The binder, a nanobody, covered a surface of a bacterial thioesterase superfamily protein made up of an exposed β-strand, the loop following it, and neighbouring helices bearing both hydrophobic and charged side chains.

Target sequence: MKPDLSCELEIDPAFHDLDMMEIVWHGHYVKYLELARAVILRKHDYDWPQMRESGYGWPVVEMKLKYVSPIHYKQRIIVRAEITEWENRLRFDYLLRDADTGRKVNQAHTIQVAVSLKTGEMEYVCPEVLWKKLGVWPG

Starting nanobody: QVQLQESGGGLVQPGGSLRLSCAASGDVSNALEIGWYRQSPGKQRELVATIISGGSTVHVYSVKGRFTISRENAKNAWYLQMNSLKPEDTGVYYCHAMLSPYTLSWGQGTQVTVSS

Predicted structure:
Amino acid sequence: MKPDLSCELEIDPAFHDLDMMEIVWHGHYVKYLELARAVILRKHDYDWPQMRESGYGWPVVEMKLKYVSPIHYKQRIIVRAEITEWENRLRFDYLLRDADTGRKVNQAHTIQVAVSLKTGEMEYVCPEVLWKKLGVWPG
Amino acid sequence: QVQLQESGGGLVQPGGSLRLSCAASGDVSNALEIGWYRQSPGKQRELVATIISGGSTVHVYSVKGRFTISRENAKNAWYLQMNSLKPEDTGVYYCHAMLSPYTLSWGQGTQVTVSS
Repeated sequence: MKPDLSCELEIDPAFHDLDMMEIVWHGHYVKYLELARAVILRKHDYDWPQMRESGYGWPVVEMKLKYVSPIHYKQRIIVRAEITEWENRLRFDYLLRDADTGRKVNQAHTIQVAVSLKTGEMEYVCPEVLWKKLGVWPG
Repeated sequence: QVQLQESGGGLVQPGGSLRLSCAASGDVSNALEIGWYRQSPGKQRELVATIISGGSTVHVYSVKGRFTISRENAKNAWYLQMNSLKPEDTGVYYCHAMLSPYTLSWGQGTQVTVSS
């Protein structure tokens, strides 16, 4: 019925992710978001190789992270990500929670837009290939 | 471009264990991701487990506590230890590696069947 546009991942951060304060450095959160995004897109066979084959680049043009509480060494984190917009832009929403307590540690979103590889121009409406791959349609 | 080959699949009863292996044709010690995906009949390909650069490990929630990913850089290999197998784990398991954002490799898949 509803297409599967989400994922839920458990991340066990490596010691190498920590900064001098022994918490995950704020920049490493971006790679956790990127993995969750890739997991969803690979589920729908529309990761970077398929995007390129379809004639589009999908640059991230907006990213927001709200750092609610730090992530410590050996703290396991659940990342839930979901595609929430697909008509004019590709938006992912993310919620990161402590795996044991369920408390929110971070909340984020990313926005990507389609750029034609042929013309270099941004598409104001997402290409139909995205909708076909995700099993969604504009409203 | 690195070629990947899975092994270790098979038929197993519920509650049993299997260990999958992936052998790479070249050096993967600096890969951005190495891991395992699976595809069940009639379903989409989904992540099972991955090791990302820096060493952090990631598992899909449904295999929490049952599956363990590991790697052996000297052999250009990584493994998926699957314990407490359930019929829901049935599917084709693919190893994958991302050497760079532009270089993705997939294995051809190995069948895992969990049935009594």

All structures and effects on binding were computed, not measured. Residues were numbered sequentially along each chain, without an antibody numbering scheme. In the starting model, CDR2 ran alongside the target strand, CDR3 reached target W48 and P49, and the framework lay against target V39, R42 and K43. Each trial mutated the best design so far, the incumbent, and was compared with it.

Trial 1 combined G55→L, S56→L, H59→K and Y102→I. In CDR2, G55 had grazed target A14, S56 had rested on target P13 while hydrogen-bonding to D17 and the A14 backbone, and H59 had paired backbones with target E10. In CDR3, Y102 had leaned on target W48. The set was predicted to be strongly deleterious, and the variant could not be placed reliably. Crowding by the two leucines was a possible cause, although no mutation was isolated.

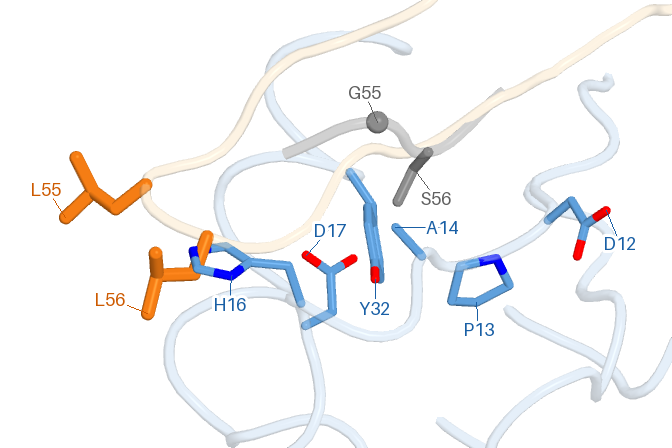
S56→L and G55→L, laid onto the earlier pose near target P13, A14 and D17, with old side chains gray, new ones orange and target residues blue. Each close-up shows one of several predicted models, with close polar atoms joined by dashes; the text follows the consensus of the predictions, so the two can differ.

Trial 2 introduced P101→R in CDR3, where proline had only brushed target W48. This was predicted to be beneficial, and the variant became the incumbent. Arginine formed a salt bridge with target E34, which may have helped in this background, though removing proline could also have altered the loop.

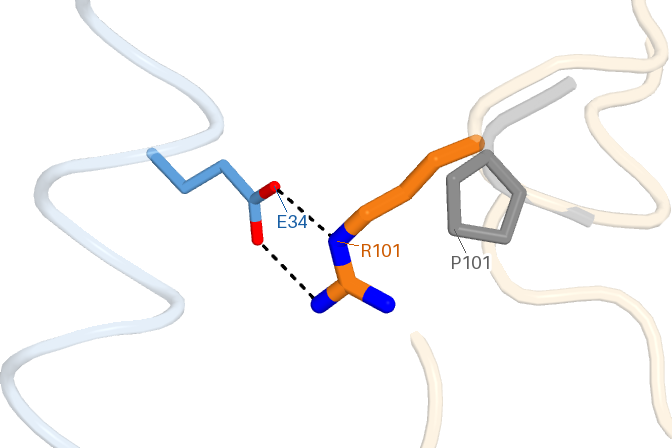
P101→R beside target E34.

In trial 3, S56→H replaced the serine bonded to target A14 and D17. The mutation was predicted to be highly deleterious. Histidine kept both hydrogen bonds and also touched target I11 and Y32, but binder I52 shifted from target Y32 to L35, and binder L104 left target P49. The ring probably fitted only by displacing other parts of the nanobody.

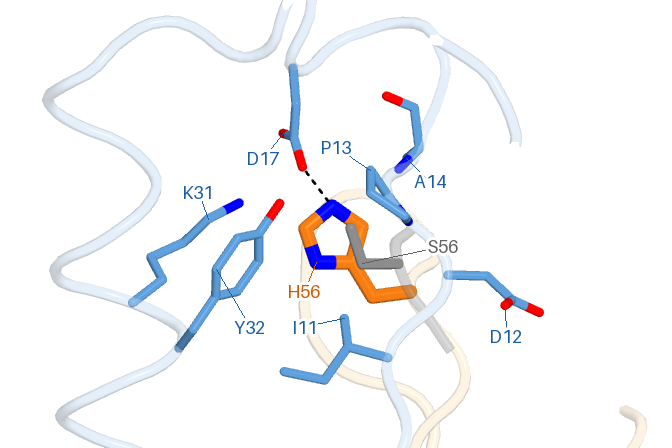
S56→H among target I11, P13, A14, D17 and Y32.

Trial 4 made I52→T, at a CDR2 residue lying against target K31 and Y32. It was predicted to be strongly deleterious, with no dependable binding pose. Threonine, smaller and more polar, presumably covered the nonpolar parts of this helix poorly.

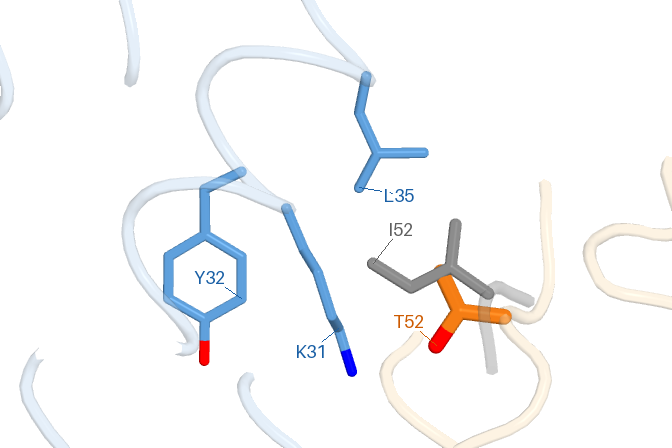
I52→T facing target K31, Y32 and L35.

Trial 5 brought together I52→L, T57→K, Y102→W and T103→N. I52 had contacted target K31 and Y32, T57 had shared a backbone hydrogen bond with target D12, Y102 had touched target W48, and T103 had lacked a steady partner. The combination was predicted to be beneficial, and all four mutations were carried forward. L52 settled on target L35, W102 spanned target W48 and R52, K57 kept the backbone bond, and N103 remained unengaged. Better nonpolar packing at 52 or 102 was plausible, but the contributions could not be separated.

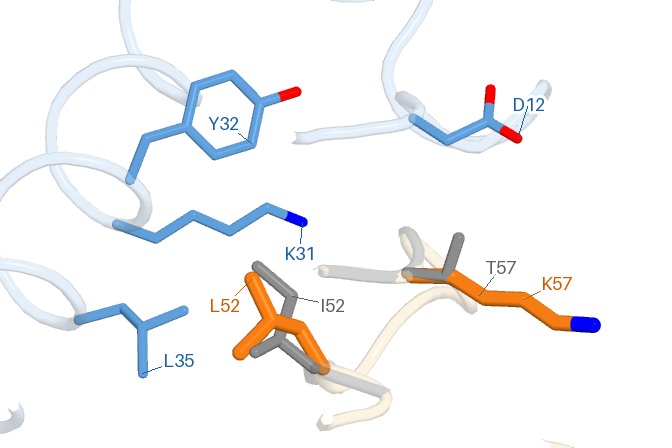
I52→L and T57→K with target D12, K31, Y32 and L35.

Trial 6 comprised S56→A, K57→R, R101→P and W102→P. The outgoing residues had supplied, respectively, hydrogen bonds to target A14 and D17, the backbone bond to D12, the salt bridge to E34, and packing against W48 and R52. The net effect was predicted to be neutral, so the incumbent stayed. A56 retained only target P13, R57 preserved the backbone bond, and P101 met target W48. P102 had no stable contact, and binder L104 lost target P49. The lost interactions were apparently dispensable, unless gains within the set offset them.

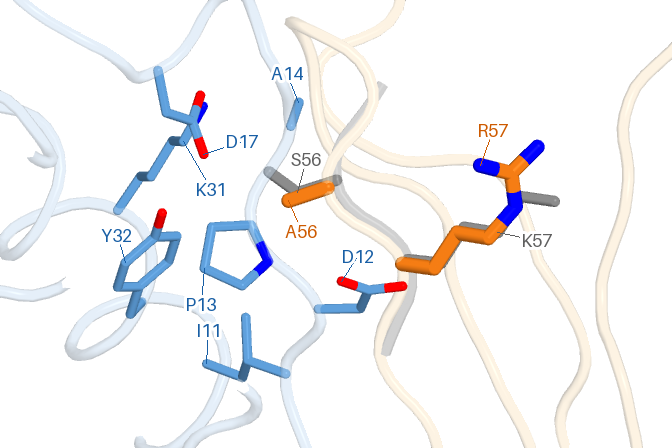
S56→A and K57→R near target D12, P13, A14 and D17.

Trial 7 tested S56→D alone, again replacing the serine that sat on target P13 and bonded to A14 and D17. Aspartate was predicted to be beneficial and entered the incumbent. It kept the bond to the target A14 backbone and gained a salt bridge with target K31, which lost its hydrogen bond to binder S53. Elsewhere, binder Q44 bonded to target H44, and binder K64 formed a salt bridge with target E10. Pairing a compact acid with the lysine seemingly outweighed any repulsion from nearby target D17.

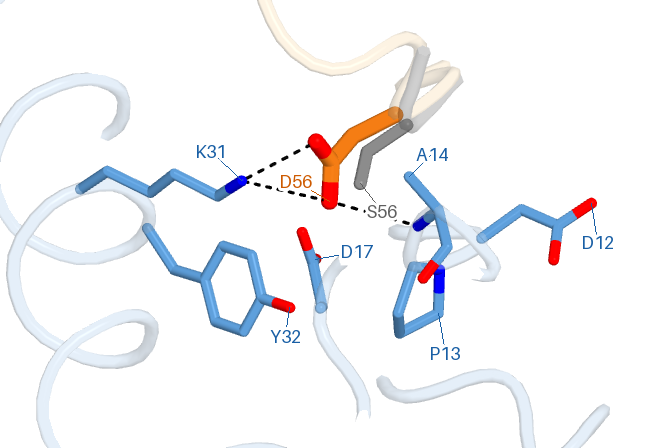
S56→D with target P13, A14, D17 and K31.

In trial 8, G55→A, D56→Y, K57→L and L104→F were made together. The original residues had, in that order, skimmed target A14, bridged to K31, bonded to the D12 backbone and rested on P49. The variant was predicted to be severely deleterious and yielded no credible complex. A bulky tyrosine at 56 was a reasonable suspect, given the histidine result, but the other mutations may have contributed.

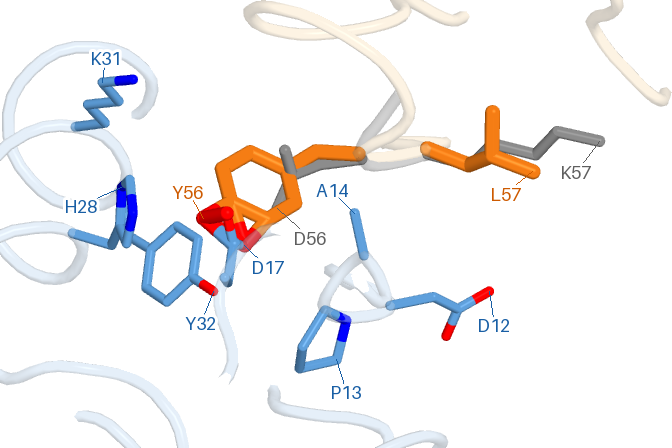
D56→Y and K57→L near target D12, D17, H28, K31 and Y32.

Trial 9 applied D56→H to the aspartate engaged with target P13, A14 and K31. The exchange was predicted to be strongly deleterious. Histidine hydrogen-bonded to target A14 and D17 and touched Y32, but the K31 salt bridge disappeared, as did that between binder K64 and target E10. Since histidine had also fared poorly against uncharged serine, size probably mattered as well as charge.

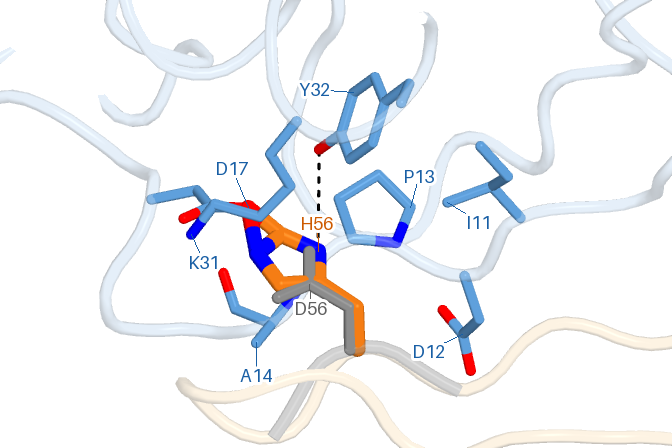
D56→H among target P13, A14, D17, K31 and Y32.

Trial 10 examined G55→I, where glycine had made only glancing contact with target A14. Isoleucine was predicted to be highly deleterious. It packed against target A14 and H16, while binder Y61 lost its backbone bond and packing with target E8, and binder R101 left target W48. Added bulk here may have strained the CDR2 turn and loosened the strand pairing.

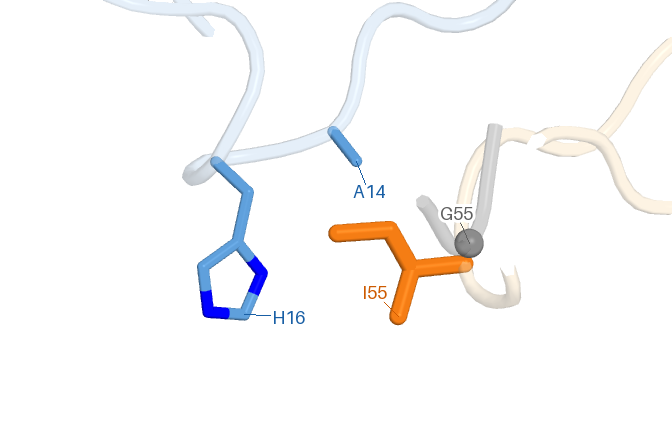
G55→I beside target A14 and H16.

Trial 11 joined G54→Y, V58→N, R101→K and L104→F. G54 had lightly touched target A14 and H16, and V58 had nestled among target L9, I11 and L35. R101 had engaged target E34 and W48, and L104 target P49. Together they were predicted to be strongly deleterious, and no trustworthy pose emerged. Placing polar asparagine in a hydrophobic patch was one likely cost, and losing glycine at 54 another, though neither was tested alone.

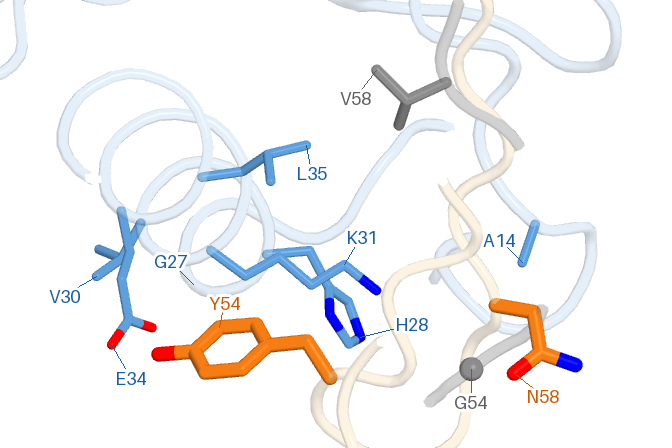
V58→N and G54→Y, superimposed on the earlier pose, with target A14, H28, K31 and L35.

Trial 12 made K57→P, at the residue whose backbone had bonded to target D12. Proline was predicted to be severely deleterious, leaving the binding mode unresolved. Threonine, lysine and arginine had all supported this bond, so proline, which lacks an amide hydrogen and restricts the backbone, probably disrupted the pairing.

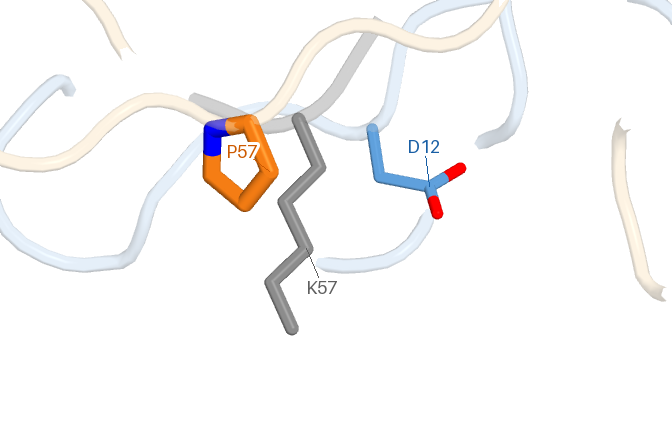
K57→P opposite target D12.

In trial 13, G55→E replaced the glycine at the edge of target A14. It was predicted to be deleterious, though less so than isoleucine. Glutamate still scarcely reached A14, and packing was lost between binder Y61 and target E8 and between binder R101 and target W48. Both single substitutions suggested that this turn needed glycine's small size or conformational freedom.

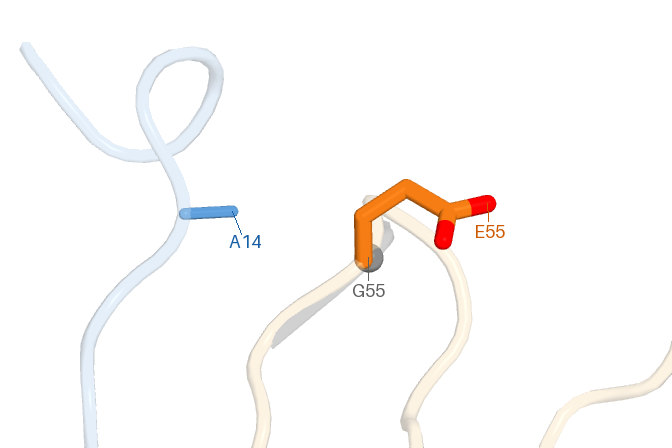
G55→E next to target A14.

Trial 14 introduced V58→Y, where valine had fitted against target L9, I11 and L35. The effect was predicted to be strongly deleterious, and the nanobody could not be positioned with confidence. Tyrosine was most likely too large for the space between strand and helix.

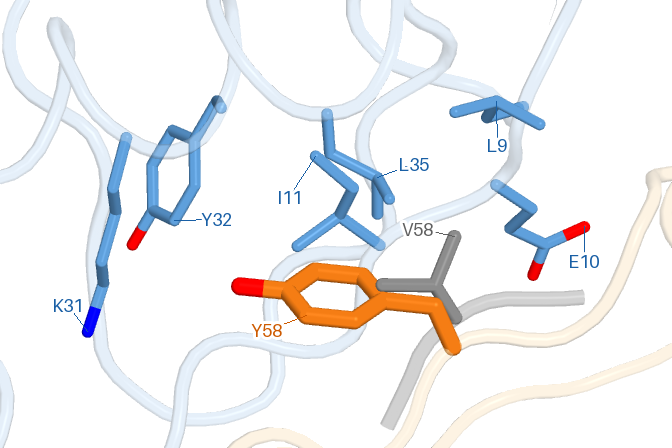
V58→Y among target L9, I11, Y32 and L35.

Trial 15 reversed a charge with R101→D, removing the arginine that had bridged to target E34 and touched W48. This was predicted to be neutral, and arginine was retained. Aspartate found no lasting partner. Binder K64 gained contacts with target I78 and A99, and binder L104 with target R42, whereas binder Y37, Q44 and T50 each lost an interaction, with target R42, H44 and L35 respectively. The salt bridge thus appeared nonessential, perhaps because the interface could readjust.

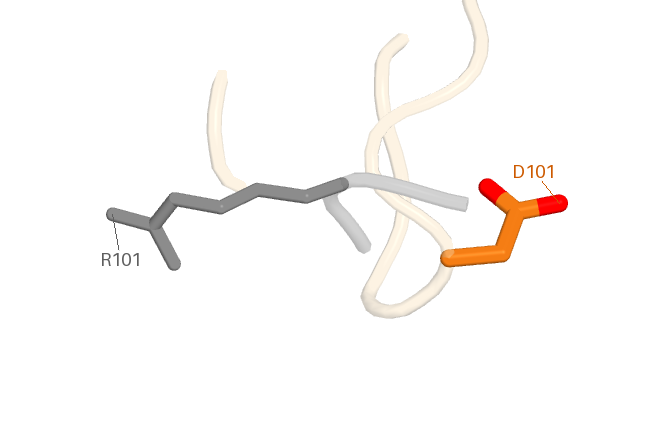
R101→D, with the old binder laid onto the new pose and no target residue near enough to draw.

Trial 16 reversed a charge in CDR1 with E33→R, where glutamate had formed a salt bridge with target R42. The mutation was predicted to be highly deleterious, and no reliable complex was obtained. It presumably turned an attraction into repulsion between two arginines.

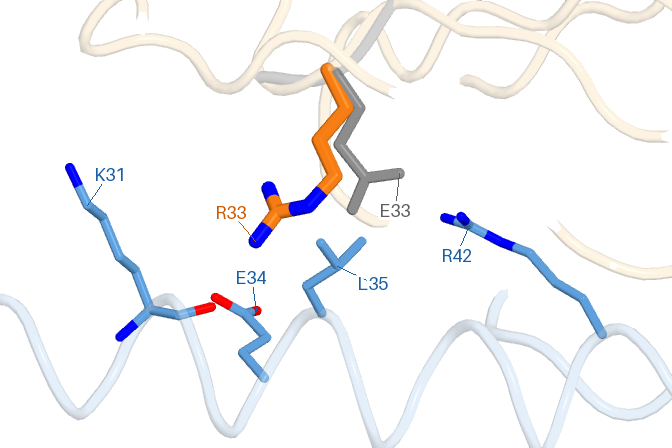
E33→R, overlaid on the earlier pose, with target K31, E34, L35 and R42.

The best design overall was the incumbent established in trial 7, carrying I52→L, S56→D, T57→K, P101→R, Y102→W and T103→N. It was predicted to be far better than the starting nanobody, and its interface was modelled with confidence.

Final nanobody: QVQLQESGGGLVQPGGSLRLSCAASGDVSNALEIGWYRQSPGKQRELVATILSGGDKVHVYSVKGRFTISRENAKNAWYLQMNSLKPEDTGVYYCHAMLSRWNLSWGQGTQVTVSS

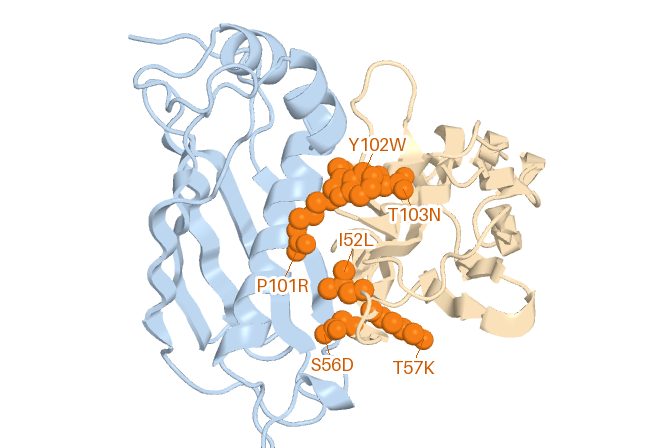
The whole final complex, with the target pale blue, the binder pale orange and side chains that differ from the start shown as orange spheres.

Overall, the predictions favored a binder that paired with the target strand, using the backbones of K57, H59 and Y61 against target D12, E10 and E8. Beside this pairing they favored aliphatic side chains: a compact valine at 58 against target L9, I11 and L35, and leucine or isoleucine at 52 on the helix. Binder position 55 was best left as glycine, and 56 suited a small residue, preferably aspartate facing target K31. Target R42 was best met by an acid at binder 33, accompanied by framework Y37. CDR3 appeared more permissive, since the salt bridge from 101 could be lost at no net cost and W102 was not among the final model's steady contacts. The predictions argued against bulk at 55, 56 or 58, a small polar residue at 52, proline at 57 and a positive charge at 33, even where a larger side chain added local contacts.